Interviewer: The target is a ubiquitin-like domain-containing protein from Bacteroidota.

Target sequence: MADYNETSVINVIIRLMPGGDELDVELPLYSTGKEIIEELLNSDLVPRNDPQGNPYTYKLVSKDSGMEIVPEKSLHSLGVKAGNTLLMMPELVAGA

Starting minibinder: SFYMRIRPKKGNVSLEVERFEDGYRVRISDGENEVDEFERGREEVFRNPRVRRLMRKLQRLLRR

In silico complex, binder last:
Amino acid sequence: MADYNETSVINVIIRLMPGGDELDVELPLYSTGKEIIEELLNSDLVPRNDPQGNPYTYKLVSKDSGMEIVPEKSLHSLGVKAGNTLLMMPELVAGA
Amino acid sequence: SFYMRIRPKKGNVSLEVERFEDGYRVRISDGENEVDEFERGREEVFRNPRVRRLMRKLQRLLRR
């Protein structure tokens, strides 16, 4: 019996900033901030570059706790719960 | 392996991606059409025209 999808996932809301669009997202509980950001970029759901062609760097921030989902830590280790909202935010980047 | 399922709050497009040791799966649906594809690499699965068409629908929901 293969059940790894159900035993290790949680549902969160990811709000794409600055536009504010919200996604219901199911993710592995032990996903890291890096993995989540990479997959969103790889699925082409957020822009990689600003209108001037400069690359964005993204971070995830919990709306519920105010803390960053740091790239190397998992949702579980940071205490993220099902139903929490994570803000997907572009960081300010000095020009190329 | 990595798994992610995405459903925008508006509209009826849903995207499911899963990375396996030997390949990559994408399932995408807009309620009328559904595509479920598996290829050895991510680039191959997203080159599929039916996948790309539904992905453009999803992207339009998010870029307003």

Designer: All structures and changes in binding here are predictions, not measurements.

Interviewer: The first trial changes the binder's Y to F at position 3, R to P at position 5 and R to E at position 7. What happens?

Designer: Predicted binding is greatly reduced. Originally, these first-strand residues meet a target strand: Y3 hydrogen-bonds to target E26, R5 forms a salt bridge with it, and the backbones of R5 and R7 pair with target E26 and D24. The variant cannot be placed reliably. Proline lacks a backbone NH and glutamate may repel the target's acids, so either could disrupt the pairing.

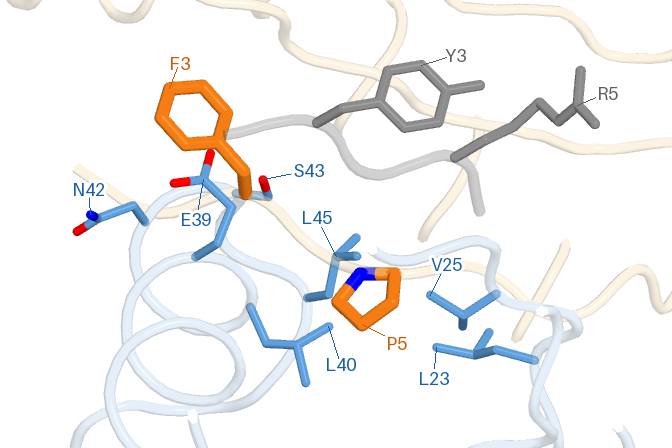
Y to F at position 3 and R to P at position 5, overlaid on the earlier pose, with old side chains gray, new ones orange and target residues, including V25 and E39, blue. Each close-up shows one of several predicted models, with close polar atoms joined by dashes; only those that persist from model to model count as bonds in the text.

Interviewer: What about R to L at position 42 and L to D at position 62?

Designer: That comes out behind in the prediction. Leucine 42 still touches target N42, but aspartate 62, in the second helix, loses the old leucine's contacts with target L23 and L45. A charge probably suits that hydrophobic patch poorly, though neither change is isolated.

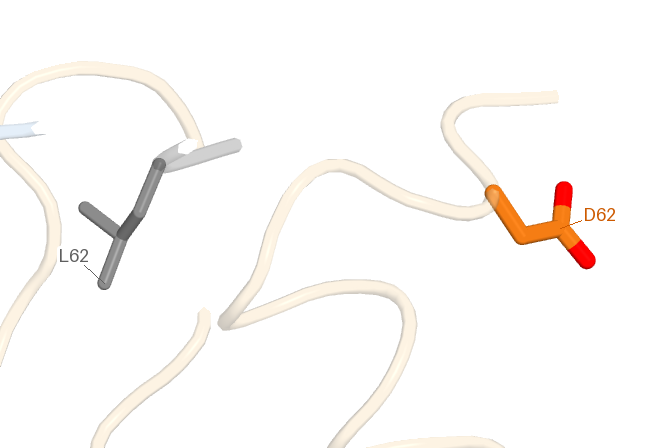
L to D at position 62, with the old binder overlaid on the new pose.

Interviewer: And K to R at position 9 with S to E at position 14?

Designer: Predicted binding is improved, and this becomes the current lead. In the loop after the first strand, arginine keeps lysine's backbone bond to target E22, leaves target I13 and adds salt bridges to target E22 and D24. Position 14 has no stable contact either way, so the bridges are a plausible but unproven explanation.

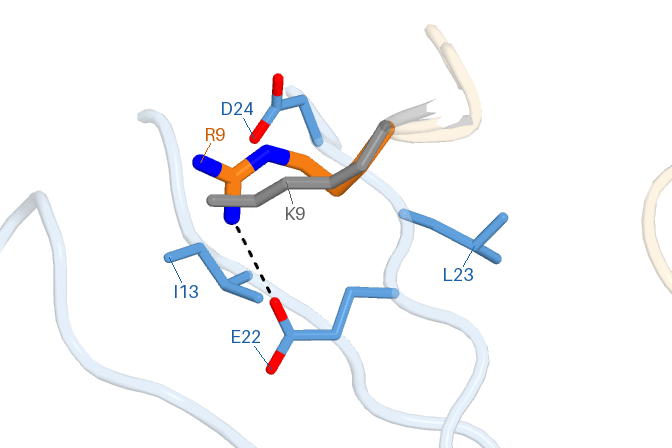
K to R at position 9, with target I13, E22 and D24.

Interviewer: How do P to R at position 8 and R to Q at position 42 fare?

Designer: They are computed to be strongly unfavorable. Proline 8 rests against target L23. Arginine adds a salt bridge to target D21, but neighboring binder R9 loses its backbone bond and salt bridge to target E22. Glutamine 42 also drops a hydrogen bond to target N42. The new bridge may come at the cost of strand pairing.

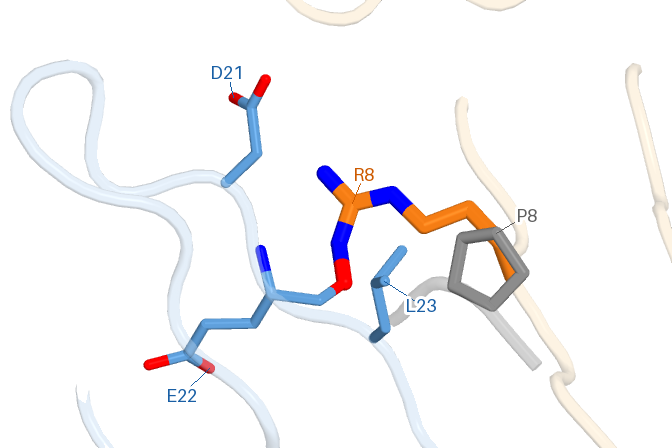
P to R at position 8, with target D21, E22 and L23.

Interviewer: What of F to H at position 2 and Q to K at position 59?

Designer: Predicted binding is essentially unchanged, so neither is kept. Histidine trades phenylalanine's contacts with target I36 and E39 for a hydrogen bond to target S31. Lysine replaces a bond to the backbone of target D44 with a salt bridge to its side chain. These may be roughly even exchanges.

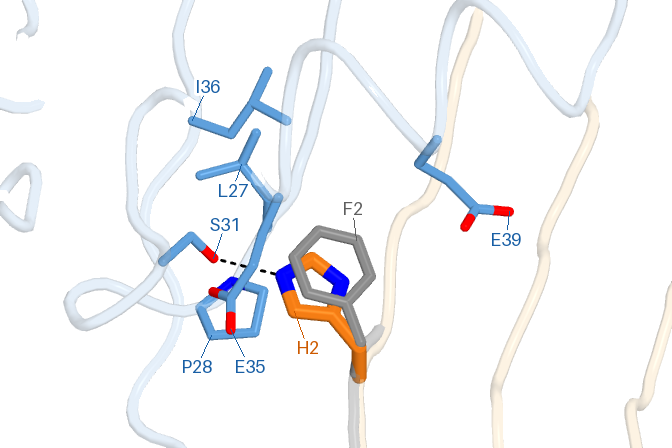
F to H at position 2, with target S31, E35, I36 and E39.

Interviewer: And K to A at position 10 with Q to H at position 59?

Designer: The prediction is about level with the current lead. Loop position 10 has no lasting target contact with either residue, and histidine preserves glutamine's bond to the backbone of target D44.

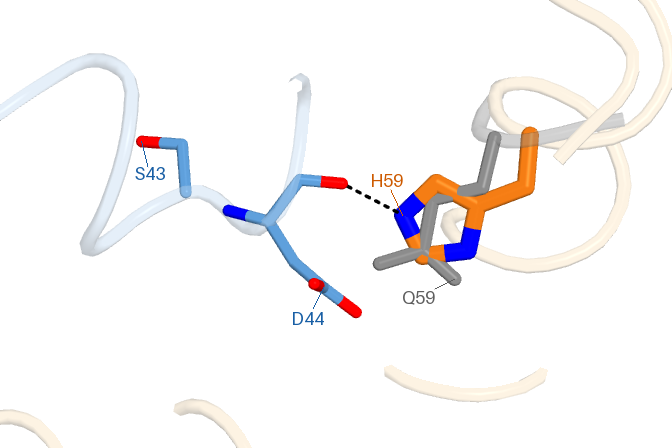
Q to H at position 59, with target S43 and D44.

Interviewer: What follows from R to Q at position 42 and Q to E at position 59?

Designer: Predicted binding hardly moves. Glutamine 42, in the first helix, hydrogen-bonds to target E39 and N42, replacing arginine's bond to the N42 backbone. Glutamate 59 loses the bond to target D44 and puts a like charge beside it. A gain and a loss might cancel.

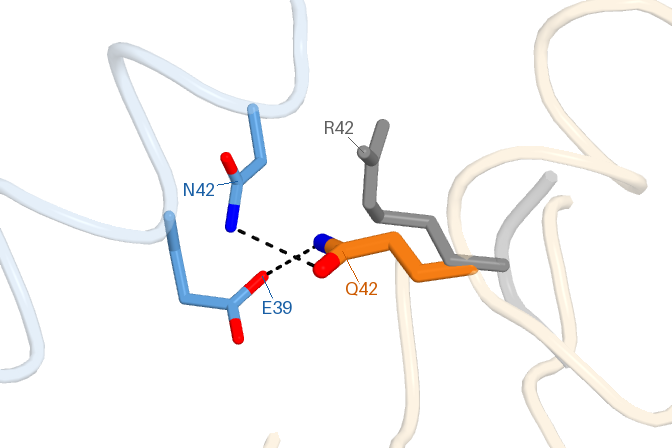
R to Q at position 42, with target E39 and N42.

Interviewer: How about E to R at position 43 and F to Y at position 46?

Designer: The pair is computed to be about neutral. Tyrosine sits against target S43, which phenylalanine only grazes, while position 43 holds no target contact with either charge. Closer contact here brings no evident benefit.

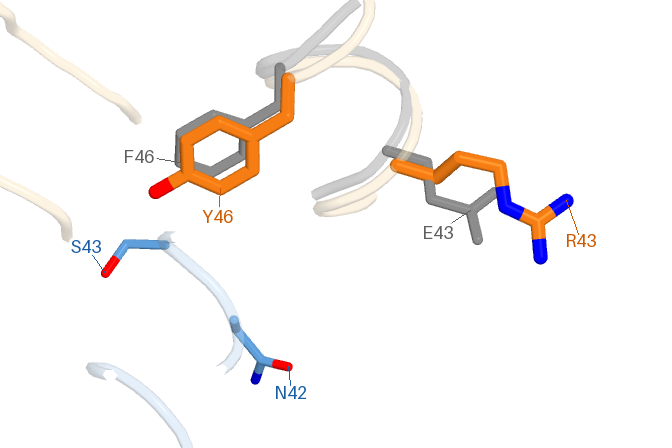
F to Y at position 46 and E to R at position 43, with target N42 and S43.

Interviewer: And V to I at position 17, E to V at position 37 and G to D at position 41?

Designer: Predicted binding is about the same, and the current lead stays. Isoleucine in the second strand only brushes target E39 and S43, as valine does. The other positions do not engage the target before or after.

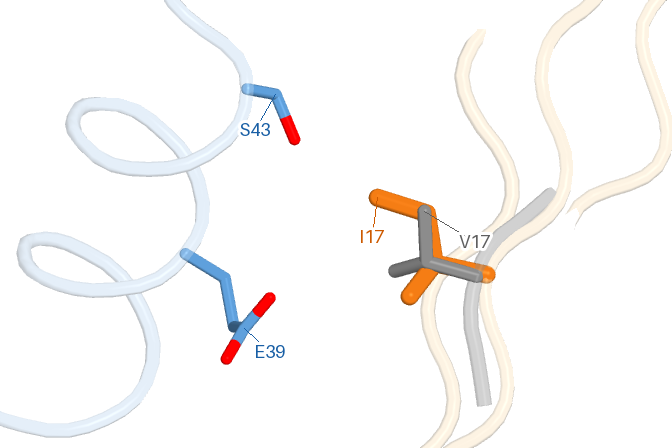
V to I at position 17, with target E39 and S43.

Interviewer: What do R to H at position 5 and R to L at position 9 do?

Designer: They leave predicted binding roughly unchanged. The salt bridges to target E26, E22 and D24 disappear, but the backbone bonds survive and leucine reaches target I13. This suggests that backbone pairing matters more than these charges, or that nonpolar contact compensates.

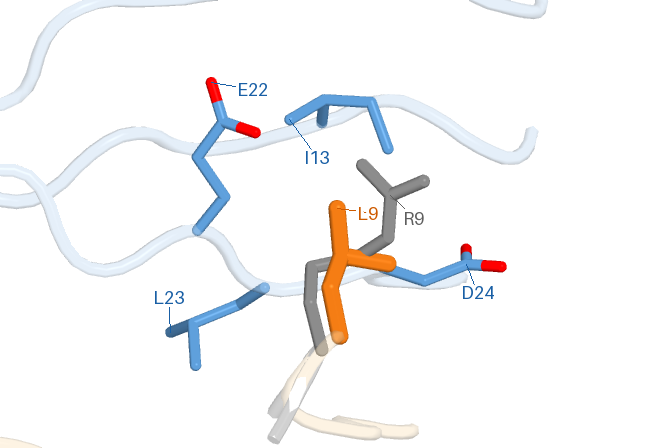
R to L at position 9, with target I13, E22 and D24.

Interviewer: What about V to I at position 17, R to Q at position 42 and R to G at position 63?

Designer: This comes out ahead in the prediction, and all three enter the current lead. Isoleucine now lies against target E39, and glutamine again bonds to target E39 and N42. Position 63 makes no stable contact, but binder R64 gains a hydrogen bond and salt bridge to target D44 and touches target P47. Glycine's flexibility may let the tail settle there, although no change can take sole credit.

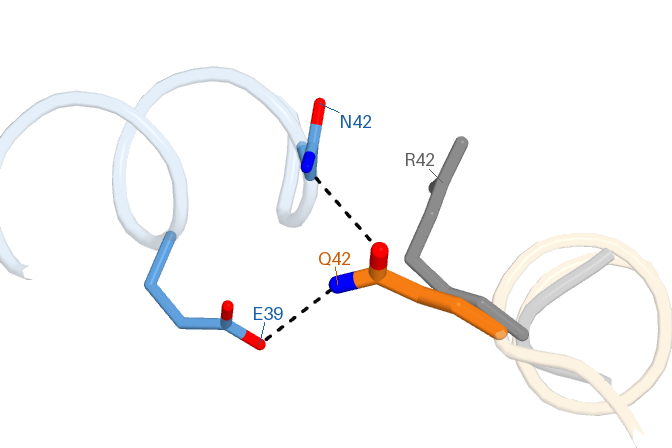
R to Q at position 42, with target E39 and N42.

Interviewer: And F to E at position 2 with Q to R at position 42?

Designer: The pair is computed to be favorable and joins the current lead. Glutamate 2 gives up phenylalanine's contacts with target E35 and E39. Where glutamine offers hydrogen bonds, the restored arginine forms a salt bridge with target E39 and also bonds to target S43 and the N42 backbone. Binder M55 and Q59 now engage target S43 too. This network on the target helix may outweigh the lost aromatic contact.

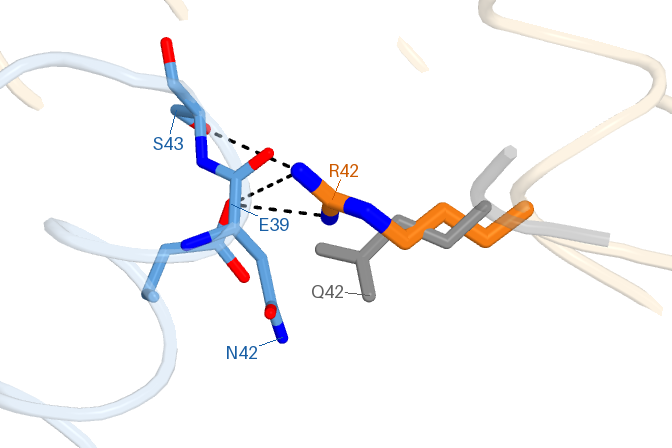
Q to R at position 42, with target E39, N42 and S43.

Interviewer: How do L to I at position 58 and R to E at position 64 compare?

Designer: They fall far behind in the prediction. Isoleucine scarcely reaches target L45, which leucine sits against, and glutamate loses arginine's hold on the target loop from D44 to P47. Poorer hydrophobic fit and repulsion from target D44 could both contribute.

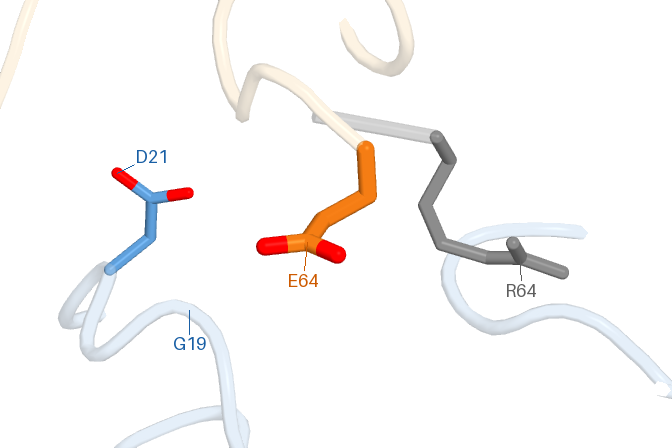
R to E at position 64, with the old binder overlaid on the new pose and target G19 and D21 drawn.

Interviewer: What of E to V at position 2 and R to Y at position 42?

Designer: Predicted binding drops sharply. Valine gains contact with target E39, but tyrosine merely touches target N42, losing arginine's salt bridge and hydrogen bonds. That loss may matter, though glutamine serves here in earlier designs, so a positive charge does not appear essential.

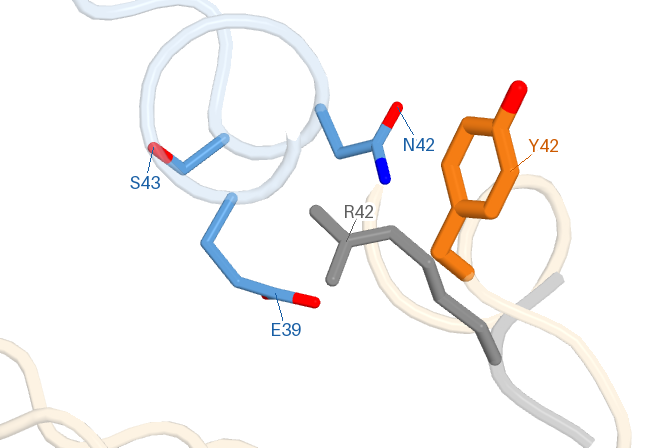
R to Y at position 42, with target E39, N42 and S43.

Interviewer: And I to K at position 6 with R to K at position 9?

Designer: That is computed to be highly unfavorable. Isoleucine 6 nestles among target L23, V25 and L45. Lysine finds polar partners in target E39 and S43 but abandons L23 and V25. Lysine 9 keeps the backbone bond to target E22 and the bridge to D24, so I suspect mainly the charge placed in a hydrophobic patch.

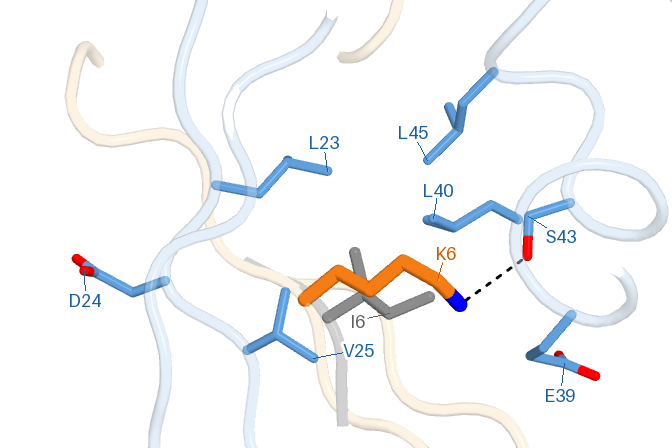
I to K at position 6, with target L23, V25, E39, S43 and L45.

Interviewer: What happens with R to F at position 9 and L to E at position 58?

Designer: Predicted binding is much reduced. Phenylalanine loses arginine's salt bridges but keeps the backbone bond, much as leucine does in an earlier neutral trial. Glutamate 58 still touches target L45, so the likelier cost is a charge against a nonpolar side chain.

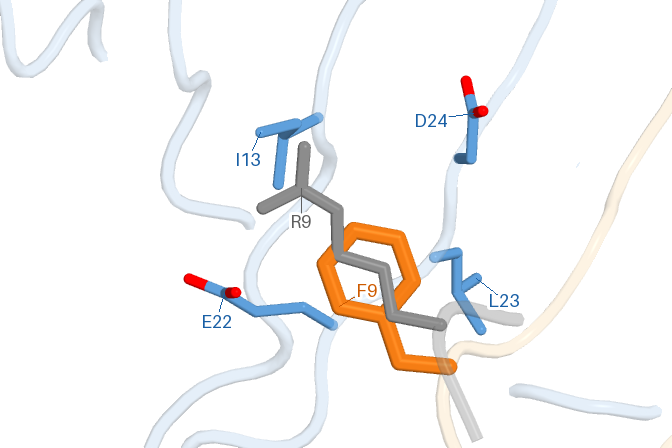
R to F at position 9, with target I13, E22 and D24.

Interviewer: How about S to P at position 1 and R to K at position 7?

Designer: The prediction shows little difference, so the current lead stands. Proline exchanges serine's hydrogen bonds to target S31 and E35 for close contact with those residues and target P28. Lysine loses the salt bridge to target D24 but maintains the backbone pairing.

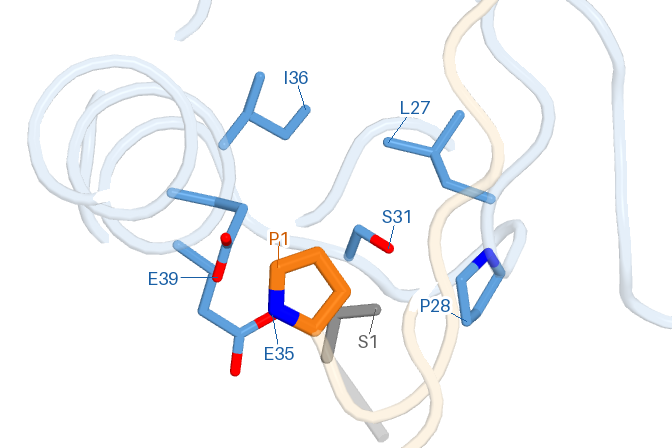
S to P at position 1, with target P28, S31 and E35.

Interviewer: And R to M at position 9 with L to I at position 15?

Designer: Predicted binding is effectively unchanged, and neither is kept. Methionine gives up the salt bridges, retains the backbone bond to target E22 and reaches target I13. Position 15 loses only a glancing contact with target S43.

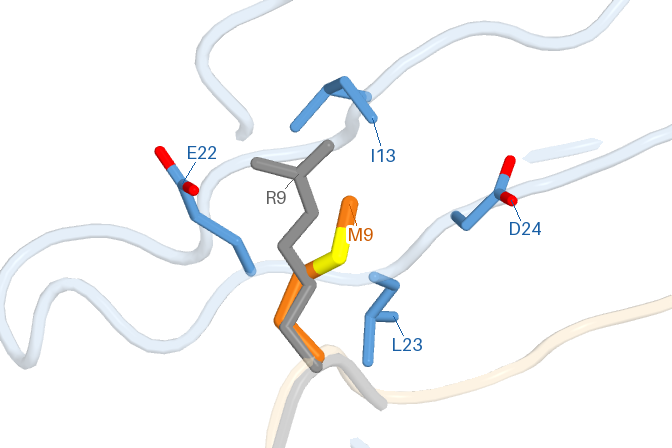
R to M at position 9, with target I13, E22 and D24.

Interviewer: Which design is best overall?

Designer: The current lead, whose predicted binding is greatly improved over the start. It carries F to E at position 2, K to R at position 9, S to E at position 14, V to I at position 17 and R to G at position 63. Position 42 is arginine again.

Final sequence: SEYMRIRPRKGNVELEIERFEDGYRVRISDGENEVDEFERGREEVFRNPRVRRLMRKLQRLLGR

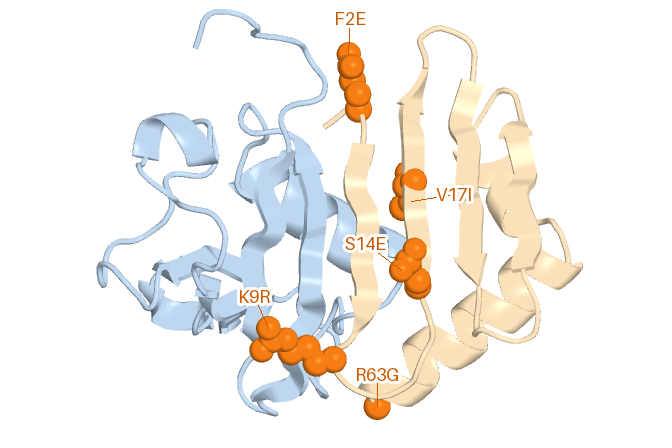
The final complex, with the target pale blue, the binder pale orange and side chains that differ from the start as orange spheres.

Interviewer: What does this target want from a binder?

Designer: The changes come in groups, so individual roles are inferred. The predictions favor backbone pairing from binder positions 5, 7 and 9 to target E26, D24 and E22. Arginine complements these acids, though position 9 also accepts leucine or methionine. They favor hydrophobic binder residues I6, L58 and L62 over the target patch of L23, V25 and L45. Around it, they favor arginine at binder position 42 for target E39, N42 and S43, and at 64, following a glycine, for target D44.

They argue against charges at binder positions 6, 58 and 62, proline at 5 combined with glutamate at 7, arginine in place of proline 8, tyrosine at 42 and an acid at 64. A new salt bridge seems a poor trade when it costs backbone pairing or hydrophobic contact.